# Designing an antibody Fv against a DUF1488 domain-containing protein from Rhodopseudomonas

Target sequence: MTFTSGKFRGYDGDRSVVLFSMMDDYTEVPCAISSDAMDFLDGAKRTPAAQREQQFMRLRASIEQRAEHKFVHAELEGNPAGVILRSIDFR

Starting Fv, with each chain numbered sequentially: VH: QVQLVQSGGGVVQPRRSLRLSCAASGFTSKRATMHWVRQAPGKGLEWVAVIELVSGDKYYADSVKGRFTVSRDNSKNTLYLQMNSLRAEDTSVYYCARVEVKISRETNVYQLQVTWGQGTLVTVSS VL: QPVLTQPPSASGSPGQRVTISCSGSSSYGGNINVNWYQQLPGTAPKLLIYSNNYRPSGVPDRFSGSKSGTSASLAISGLQSEDEAVYYCAALFNDDSLQYVFGGGTKLTVL

Computed backbone of the complex, before any changes:
Amino acid sequence: MTFTSGKFRGYDGDRSVVLFSMMDDYTEVPCAISSDAMDFLDGAKRTPAAQREQQFMRLRASIEQRAEHKFVHAELEGNPAGVILRSIDFR
Amino acid sequence: QVQLVQSGGGVVQPRRSLRLSCAASGFTSKRATMHWVRQAPGKGLEWVAVIELVSGDKYYADSVKGRFTVSRDNSKNTLYLQMNSLRAEDTSVYYCARVEVKISRETNVYQLQVTWGQGTLVTVSS
Amino acid sequence: QPVLTQPPSASGSPGQRVTISCSGSSSYGGNINVNWYQQLPGTAPKLLIYSNNYRPSGVPDRFSGSKSGTSASLAISGLQSEDEAVYYCAALFNDDSLQYVFGGGTKLTVL
């Protein structure tokens, strides 16, 4: 497979998302996941901002699998265009 | 440039079978999806099926589920639609389409590219 | 079954602006990205707009798209006679089952 892990880029508290990337061969695909989606996956409530990186790393496989599926089906959004994951993407 | 050339259409009686072909040239990526989309005479577009080229996973519209099957022959870069138990309401022009996400060299932003075949008429008539 | 609803027809005069609406069913939640296709008589469809408001290379900037909730719009400004076509919205409903859906199409007449 050519769609692989990229980087954790940080938590954006203003938008309540974790920013990360995935790799399409040598090209970075911008991605985001809402904090609500991560709490849903983790069975958590009100995860503190300081714990969002650890939470992302714990959930990384599930997050990246769903992002790949959205990318393959061309579900692009954002600026620049990429993949945004929300709670509904994991139901 | 990806090009899609279709074949296999024609006139068939109800309850019979027909296989459509969609031959691709010029594509080099498996990160695409391939679709079948049909259009009854004088009517709108109706999605029929999709195959993910990476996983081989397939999805069908409810109207064709259990009767139509998507398959492919990688040695010929050809997508097939096997249509069984044909009905009068299956009469349509059938299009194949390739949907691919590509990076634009000029903007460094991902874009969608959709390539369509020329269409193949299937008439189911008793 | 997910449904996308479009008006069956629209019209405008050359140089004017026309909008075509596309409404989705609220019973199917999730992130719905709307694509727009143009179909000229006797031809295969052509992608005009993807992911609500993005234009692929080669589509003039007088075509634009927008979305608010489950409602989407295609706007065509500077209307030209070659814009006479049928316009389809389409979306992927990717919740419990994966279904691609087209709207019923809007026939645009240029007067």
């Amino acid at each position: 497979m050519t769609f692989t892990s990229g980087k954790f880029r940080g938590y954006d508290g203003d938008r309540s998302v974790v920013l990360f990337s995935m790799m399409d061969d040598y090209t970075e695909v911008p991605c985001a996941i809402s904090s609500d989606a991560m709490d849903f996956l983790d069975g958590a409530k009100r995860t503190p901002a300081a714990q969002r990186e650890q939470q992302f790393m714990r959930l990384r496989a599930s997050i990246e699998q769903r992002a790949e599926h959205k990318f393959v089906h061309a579900e692009l959004e954002g600026n620049p265009a990429g993949v945004i994951l929300r709670s509904i993407d994991f139901r | 440039q990806v090009q899609l050339v279709q074949s296999g259409g024609g006139v068939v009686q109800p309850r019979r079978s027909l296989r459509l072909s969609c031959a691709a040239s010029g594509f080099t990526s498996k990160r695409a999806t391939m679709h079948w989309v049909r259009q009854a005479p004088g009517k709108g577009l109706e999605w029929v099926a999709v195959i993910e080229l990476v996983s081989g996973d397939k999805y069908y519209a409810d109207s064709v589920k259990g009767r139509f099957t998507v398959s492919r022959d990688n040695s010929k870069n050809t997508l097939y639609l096997q249509m069984n138990s044909l009905r009068a309401e299956d009469t349509s022009v059938y299009y194949c389409a390739r949907v691919e996400v590509k990076i634009s060299r000029e903007t460094n932003v991902y874009q969608l590219q959709v390539t369509w075949g020329q269409g193949t008429l299937v008439t189911v008539s008793s | 079954q997910p449904v996308l609803t479009q008006p069956p027809s629209a019209s405008g005069s050359p140089g004017q602006r026309v909008t075509i609406s596309c409404s989705g069913s609220s019973s199917y939640g999730g992130n719905i990205n709307v694509n727009w296709y143009q179909q000229l008589p006797g031809t295969a469809p052509k992608l005009l707009i993807y992911s609500n408001n993005y234009r692929p290379s080669g589509v003039p900037d007088r075509f634009s798209g927008s979305k608010s909730g489950t409602s989407a719009s295609l706007a065509i400004s500077g209307l030209q006679s070659e814009d006479e076509a049928v316009y389809y919205c389409a979306a992927l409903f990717n919740d419990d089952s994966l279904q691609y859906v087209f709207g019923g199409g809007t026939k645009l007449t240029v007067l």

All structures and binding effects here are computed predictions, and none has been tested experimentally.

## 1. Light-chain Tyr100 to Met

In the computational screen, light-chain Tyr100 to Met is predicted to weaken binding severely relative to the starting design, our initial incumbent. This CDR-L3 tyrosine hydrogen-bonds to His73 on a target helix, and the candidate has no reliable pose. Methionine offers neither a hydroxyl nor a rigid ring, either of which could matter against the histidine.

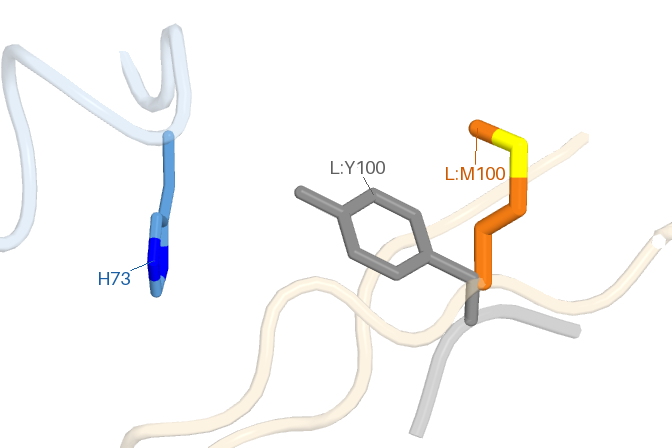
Light-chain Tyr100 to Met beside target His73, with the old side chain in gray, the new one in orange and the target in blue. In every panel, a dashed line is a polar contact in that particular model; the text counts only contacts that most of the models share.

## 2. Heavy-chain Glu52 to Thr

Heavy-chain Glu52 to Thr is a predicted loss for binding. From CDR-H2, the glutamate hydrogen-bonds to target His69 and His73 and also rests against His73. With threonine, the placement of the Fv becomes uncertain. A short, neutral side chain probably cannot bridge these histidines on neighboring helical turns as the carboxylate does.

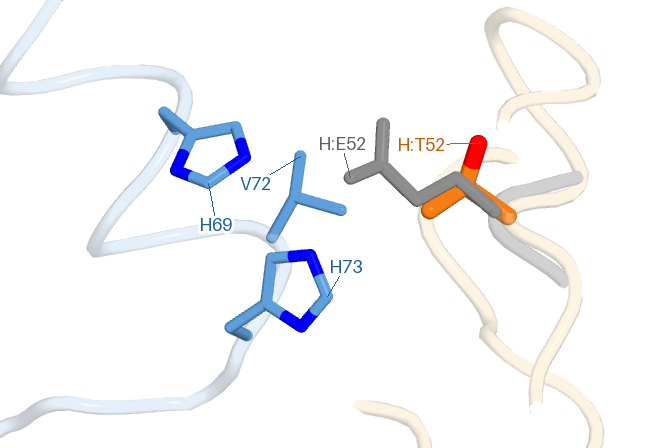
Heavy-chain Glu52 to Thr, overlaid on the incumbent's pose, with target His69, Val72 and His73.

## 3. Light-chain Asn31 to Glu and Leu98 to Asp

When light-chain Asn31 to Glu and Leu98 to Asp are introduced together, the modeled complex is much weaker. In the incumbent, Asn31 of CDR-L1 only grazes target Arg86 and Ile88, while Leu98 of CDR-L3 lies against target His73. The candidate does not dock convincingly. Replacing nonpolar packing with a charge could be costly, as could adding acids near the target's acidic loop, but the two mutations cannot be separated.

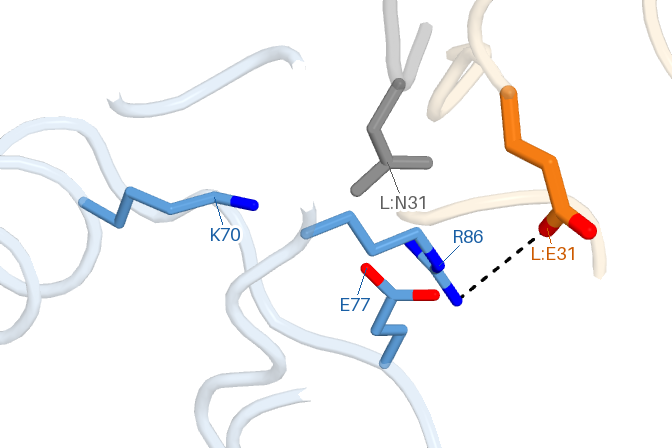
Light-chain Asn31 to Glu with target Lys70, Glu77 and Arg86.

## 4. Heavy-chain Tyr59 to Asp

In this binder, heavy-chain Tyr59 to Asp sharply reduces predicted binding. The CDR-H2 tyrosine merely brushes target His69, yet no dependable pose survives its replacement. So faint a contact does not explain the loss. The ring may instead support the surrounding antibody loops.

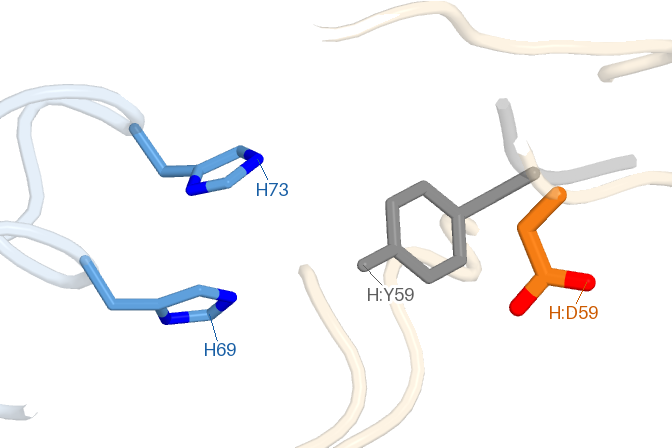
Heavy-chain Tyr59 to Asp with target His69 and His73.

## 5. Heavy-chain Thr33 to Glu

The binder with heavy-chain Thr33 to Glu is predicted to underperform the incumbent by a wide margin. This CDR-H1 threonine sits against target Val72 and His73, and the glutamate candidate finds no clear binding mode. I suspect that a compact, branched side chain suits the spot, whereas glutamate pushes extra length and a charge toward the valine.

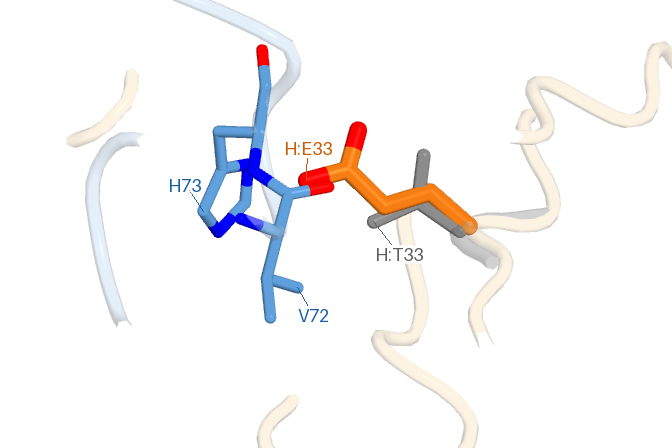
Heavy-chain Thr33 to Glu, overlaid on the incumbent's pose, with target Val72 and His73.

## 6. Light-chain Asn33 to Glu

Light-chain Asn33 to Glu, within CDR-L1, disfavors binding in the model. The asparagine hydrogen-bonds to the backbone of target Leu76, in the loop following the helix, while the candidate's pose is poorly defined. Target Glu75 and Glu77 flank that leucine, so repulsion of the new carboxylate is a plausible cause.

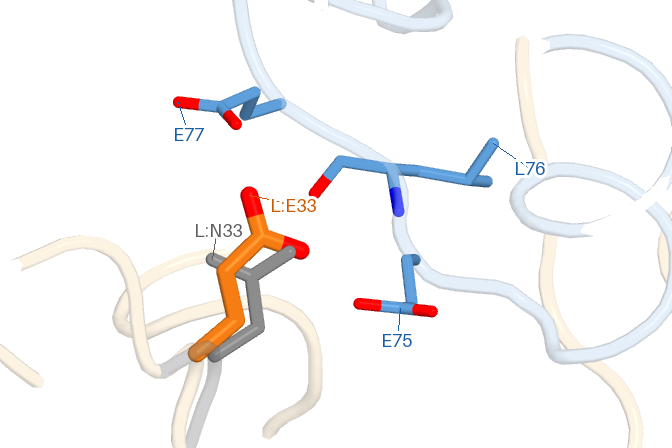
Light-chain Asn33 to Glu, overlaid on the incumbent's pose, with target Glu75, Leu76 and Glu77.

## 7. Heavy-chain Tyr110 to His

The screen predicts that heavy-chain Tyr110 to His greatly weakens binding. This CDR-H3 tyrosine hydrogen-bonds to target Asp24 and covers a patch made of strand residues Asp24, Thr27 and Val29 and helical Phe71. Histidine yields no trustworthy pose. Although aromatic, it is smaller and more polar, and probably covers that surface poorly.

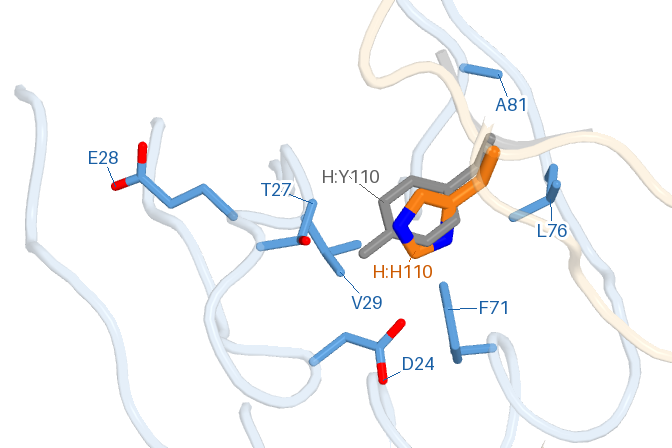
Heavy-chain Tyr110 to His, overlaid on the incumbent's pose, with target residues including Asp24, Thr27, Val29 and Phe71.

## 8. Heavy-chain Tyr59 to Val and Tyr110 to Asp

Together, heavy-chain Tyr59 to Val and Tyr110 to Asp are a large predicted loss for binding. The mutations remove both the ring that skims target His69 and the ring spanning the target's strands and Phe71, and the docking becomes unreliable. Aspartate seems ill suited to a partly hydrophobic patch bordered by target Asp24. However, both positions have already proved sensitive, so neither mutation can take the blame alone.

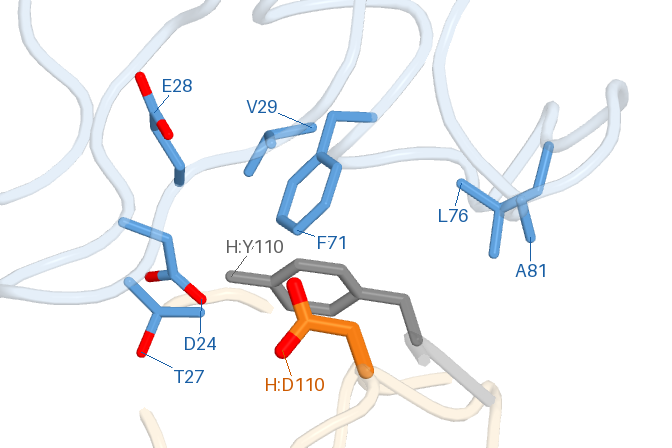
Heavy-chain Tyr110 to Asp, overlaid on the incumbent's pose, with target residues including Asp24, Thr27, Val29 and Phe71.

## 9. Heavy-chain Tyr110 to Trp

When heavy-chain Tyr110 to Trp is introduced, the predicted complex is tighter. Tryptophan keeps the packing against target Asp24, Thr27, Val29 and Phe71, and exchanges the hydrogen bond to Asp24 for one to the backbone of target Glu28. The Asp24 bond is therefore dispensable in the model. The broader indole likely covers the patch better while still offering a donor to the strand. This candidate becomes the incumbent.

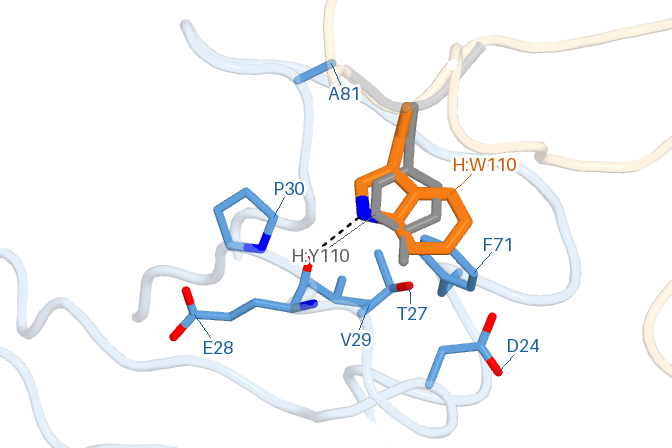
Heavy-chain Tyr110 to Trp with target residues including Asp24, Thr27, Glu28, Val29 and Phe71.

## 10. Heavy-chain Leu112 to Gln

In the new incumbent, heavy-chain Leu112 to Gln strongly reduces computed binding. The CDR-H3 leucine meets target Ala74 just beyond the helix, and glutamine leaves the pose unresolved. An alanine methyl group gives an amide nothing to pair with, so this position probably needs to stay nonpolar.

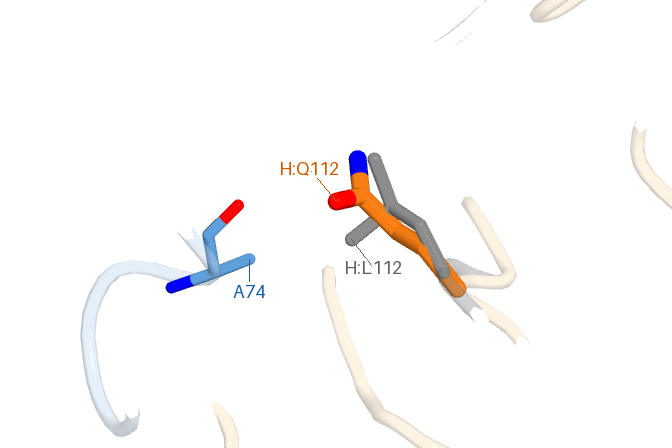
Heavy-chain Leu112 to Gln, overlaid on the incumbent's pose, with target Ala74.

## 11. Heavy-chain Thr33 to Asn

The binder with heavy-chain Thr33 to Asn falls far behind the incumbent in the predictions. The threonine's fit against target Val72 and His73 again gives way to an uncertain pose. Asparagine is neutral and fairly small, so charge and length cannot be the whole story here. Both replacements lack threonine's beta branch and methyl group, which may be what the valine favors.

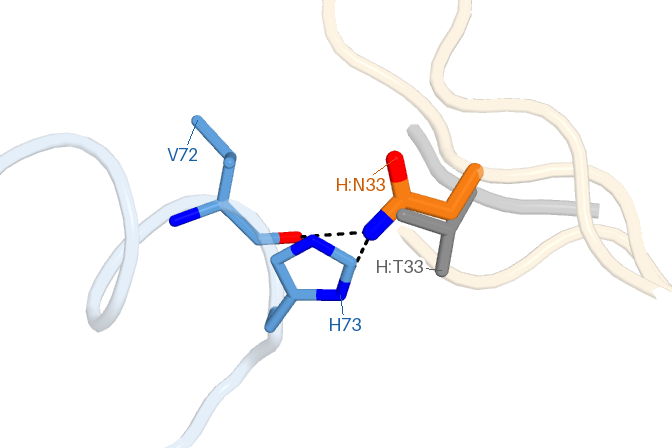
Heavy-chain Thr33 to Asn with target Val72 and His73.

## 12. Heavy-chain Trp110 to Ile

Heavy-chain Trp110 to Ile, in CDR-H3, is predicted to disfavor binding. Isoleucine gives up the tryptophan's packing and its bond to the target Glu28 backbone, touching target Leu76 and Ala81 instead. Heavy-chain Ile103 picks up target Phe71, and light-chain Ser51 gains a bond to the target Ala74 backbone and packing with Leu76. Meanwhile, heavy-chain Thr33 and light-chain Leu92 lose target His73, and light-chain Tyr54 loses target Glu77.

Hydrophobicity alone seems insufficient at this position. Taken together, the variants point to a large aromatic ring that can reach the strands.

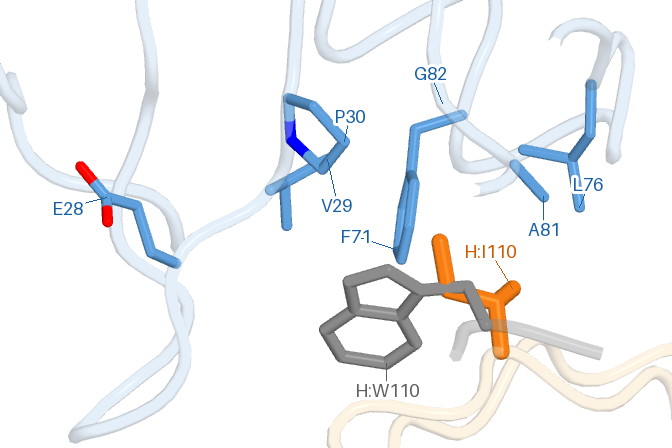
Heavy-chain Trp110 to Ile with target residues including Glu28, Val29, Phe71, Leu76 and Ala81.

## 13. Light-chain Leu92 to Val

In the screen, light-chain Leu92 to Val is predicted to strengthen binding. The CDR-L3 leucine contacts target His73 and Glu75, whereas valine keeps only Glu75, and the Fv shifts on the target. Light-chain Asn94 now packs against target Glu75, heavy-chain Ile103 against target Phe71 and heavy-chain Trp110 against target Leu76. In exchange, Trp110 leaves target Asp24 and Thr27, and heavy-chain Thr33 leaves target His73.

The smaller side chain may let the Fv settle more comfortably, though these mixed changes do not clearly explain the gain. Val92 joins Trp110 in the incumbent.

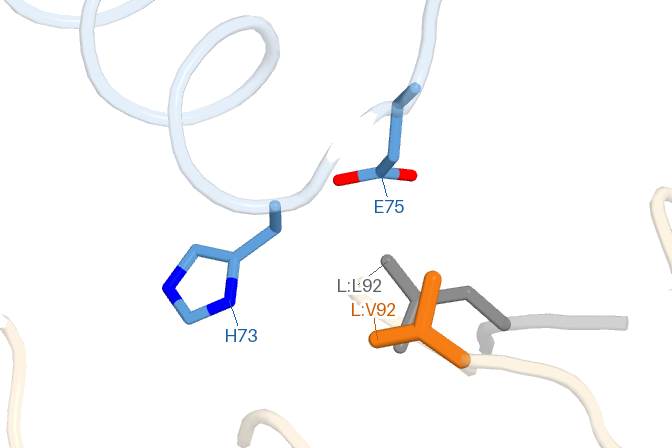
Light-chain Leu92 to Val with target His73 and Glu75.

## 14. Light-chain Asp95 to Thr

Light-chain Asp95 to Thr is essentially binding-neutral in the model. The CDR-L3 aspartate scarcely reaches target Ile88, while threonine packs against it. A methyl group is a reasonable partner for isoleucine, but this contact seems to add little. The incumbent keeps Asp95.

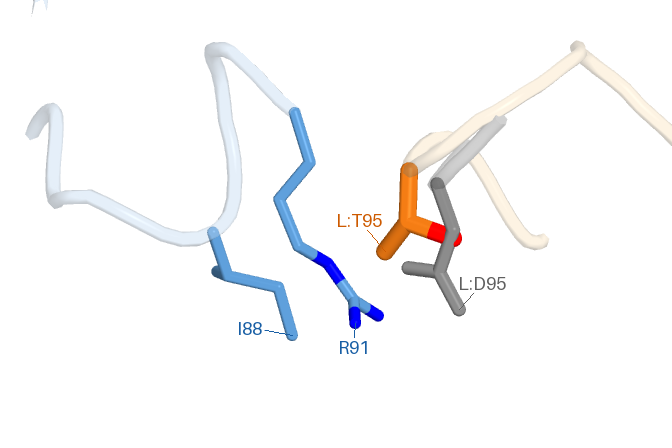
Light-chain Asp95 to Thr with target Ile88 and Arg91.

## 15. Light-chain Tyr100 to Leu

With light-chain Tyr100 to Leu, the predicted complex is far weaker. In the incumbent, the tyrosine both hydrogen-bonds to target His73 and packs against it, while leucine makes no consistent contact with the target. As with methionine, a nonpolar side chain appears unable to stand in for the phenol, although neither mutation distinguishes the role of the ring from that of the hydroxyl.

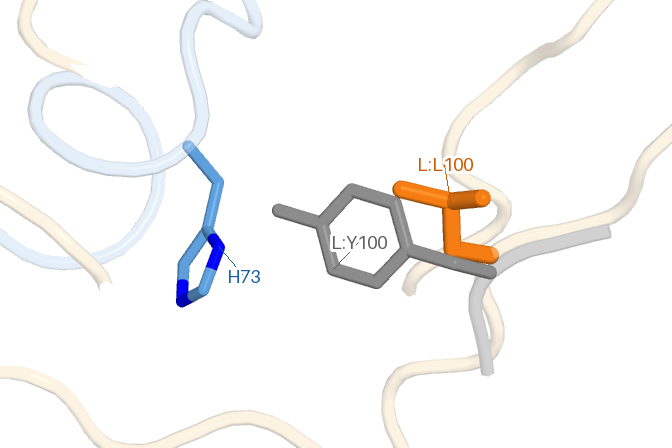
Light-chain Tyr100 to Leu with target His73.

## 16. Light-chain Asn31 to Tyr and Asn33 to Leu

In this binder, light-chain Asn31 to Tyr and Asn33 to Leu together boost predicted binding. Both CDR-L1 asparagines do little in the incumbent's pose: Asn31 has no lasting target contact, and Asn33 only skirts target Ala74, Glu75 and Leu76. Now Tyr31 lies against target Arg86, and Leu33 against target Glu75 and Glu77. Aromatic rings often pair well with arginine, and leucine can rest on the glutamates' methylene groups without bringing a like charge.

The pose shifts again. Heavy-chain Trp110 recovers its packing with target Asp24 and Thr27 and its bond to the Glu28 backbone, while releasing target Leu76, and heavy-chain Ile103 lets go of target Phe71. The credit belongs to the pair of mutations, and both are carried forward.

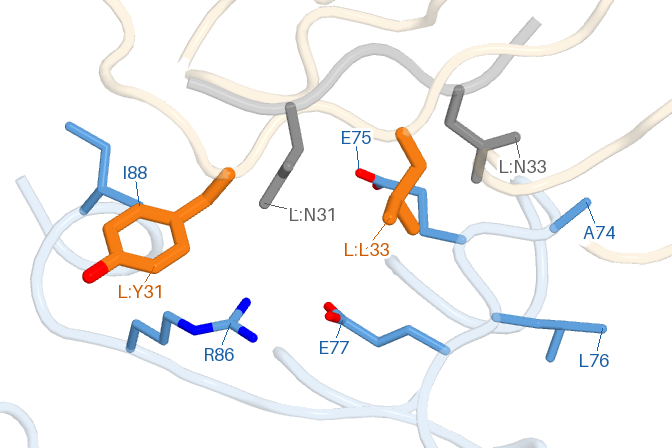
Light-chain Asn31 to Tyr and Asn33 to Leu with target residues including Glu75, Leu76, Glu77 and Arg86.

## The resulting design

Candidate 16 is the best overall, combining heavy-chain Tyr110 to Trp with light-chain Leu92 to Val, Asn31 to Tyr and Asn33 to Leu. It is predicted to bind far better than the starting Fv, and its interface is modeled with confidence.

Final sequence: VH: QVQLVQSGGGVVQPRRSLRLSCAASGFTSKRATMHWVRQAPGKGLEWVAVIELVSGDKYYADSVKGRFTVSRDNSKNTLYLQMNSLRAEDTSVYYCARVEVKISRETNVWQLQVTWGQGTLVTVSS VL: QPVLTQPPSASGSPGQRVTISCSGSSSYGGYILVNWYQQLPGTAPKLLIYSNNYRPSGVPDRFSGSKSGTSASLAISGLQSEDEAVYYCAAVFNDDSLQYVFGGGTKLTVL

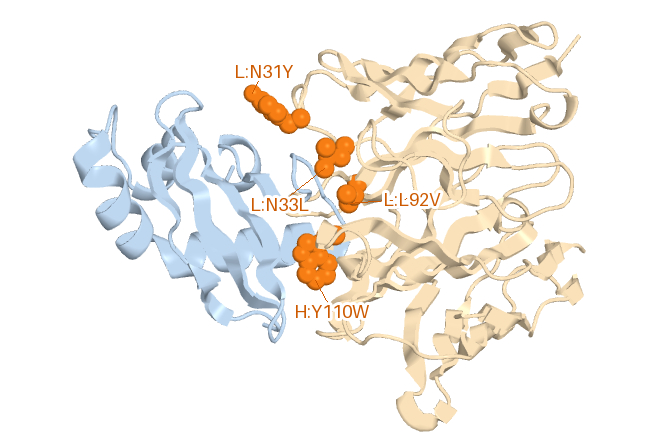
The whole final complex, with the target in pale blue, the binder in pale orange and the side chains that differ from the start as orange spheres.

## What this target wants

On the target helix, the predictions favor hydrogen-bonding partners for the histidines, with snug packing around them. Heavy-chain Glu52 bridges target His69 and His73, light-chain Tyr100 bonds to His73, and light-chain Leu98 rests against it. Nearby, the models prefer compact heavy-chain Thr33 on target Val72 and nonpolar heavy-chain Leu112 on target Ala74. Over the target's strands and Phe71, they favor a large aromatic at heavy-chain 110, with tryptophan the best of those tried.

Along the target's Glu75 to Glu77 loop, the predictions favor uncharged light-chain residues: valine at 92, and leucine at 33 paired with Tyr31 against target Arg86. Other contacts in the final model were never varied, so their importance is unknown. These include the salt bridge from heavy-chain Arg31 to target Asp24, heavy-chain Val101 against target Phe71, Ala74 and Leu76, and hydrogen bonds to the target loop from light-chain Ser51, Tyr54 and Asn94.

The predictions argue against placing an acid beside the acidic loop, putting polar groups against target Val72 or Ala74, shortening heavy-chain Glu52, or giving up the large rings at heavy-chain 110 and light-chain 100. They also favor keeping heavy-chain Tyr59, however little of the target it touches.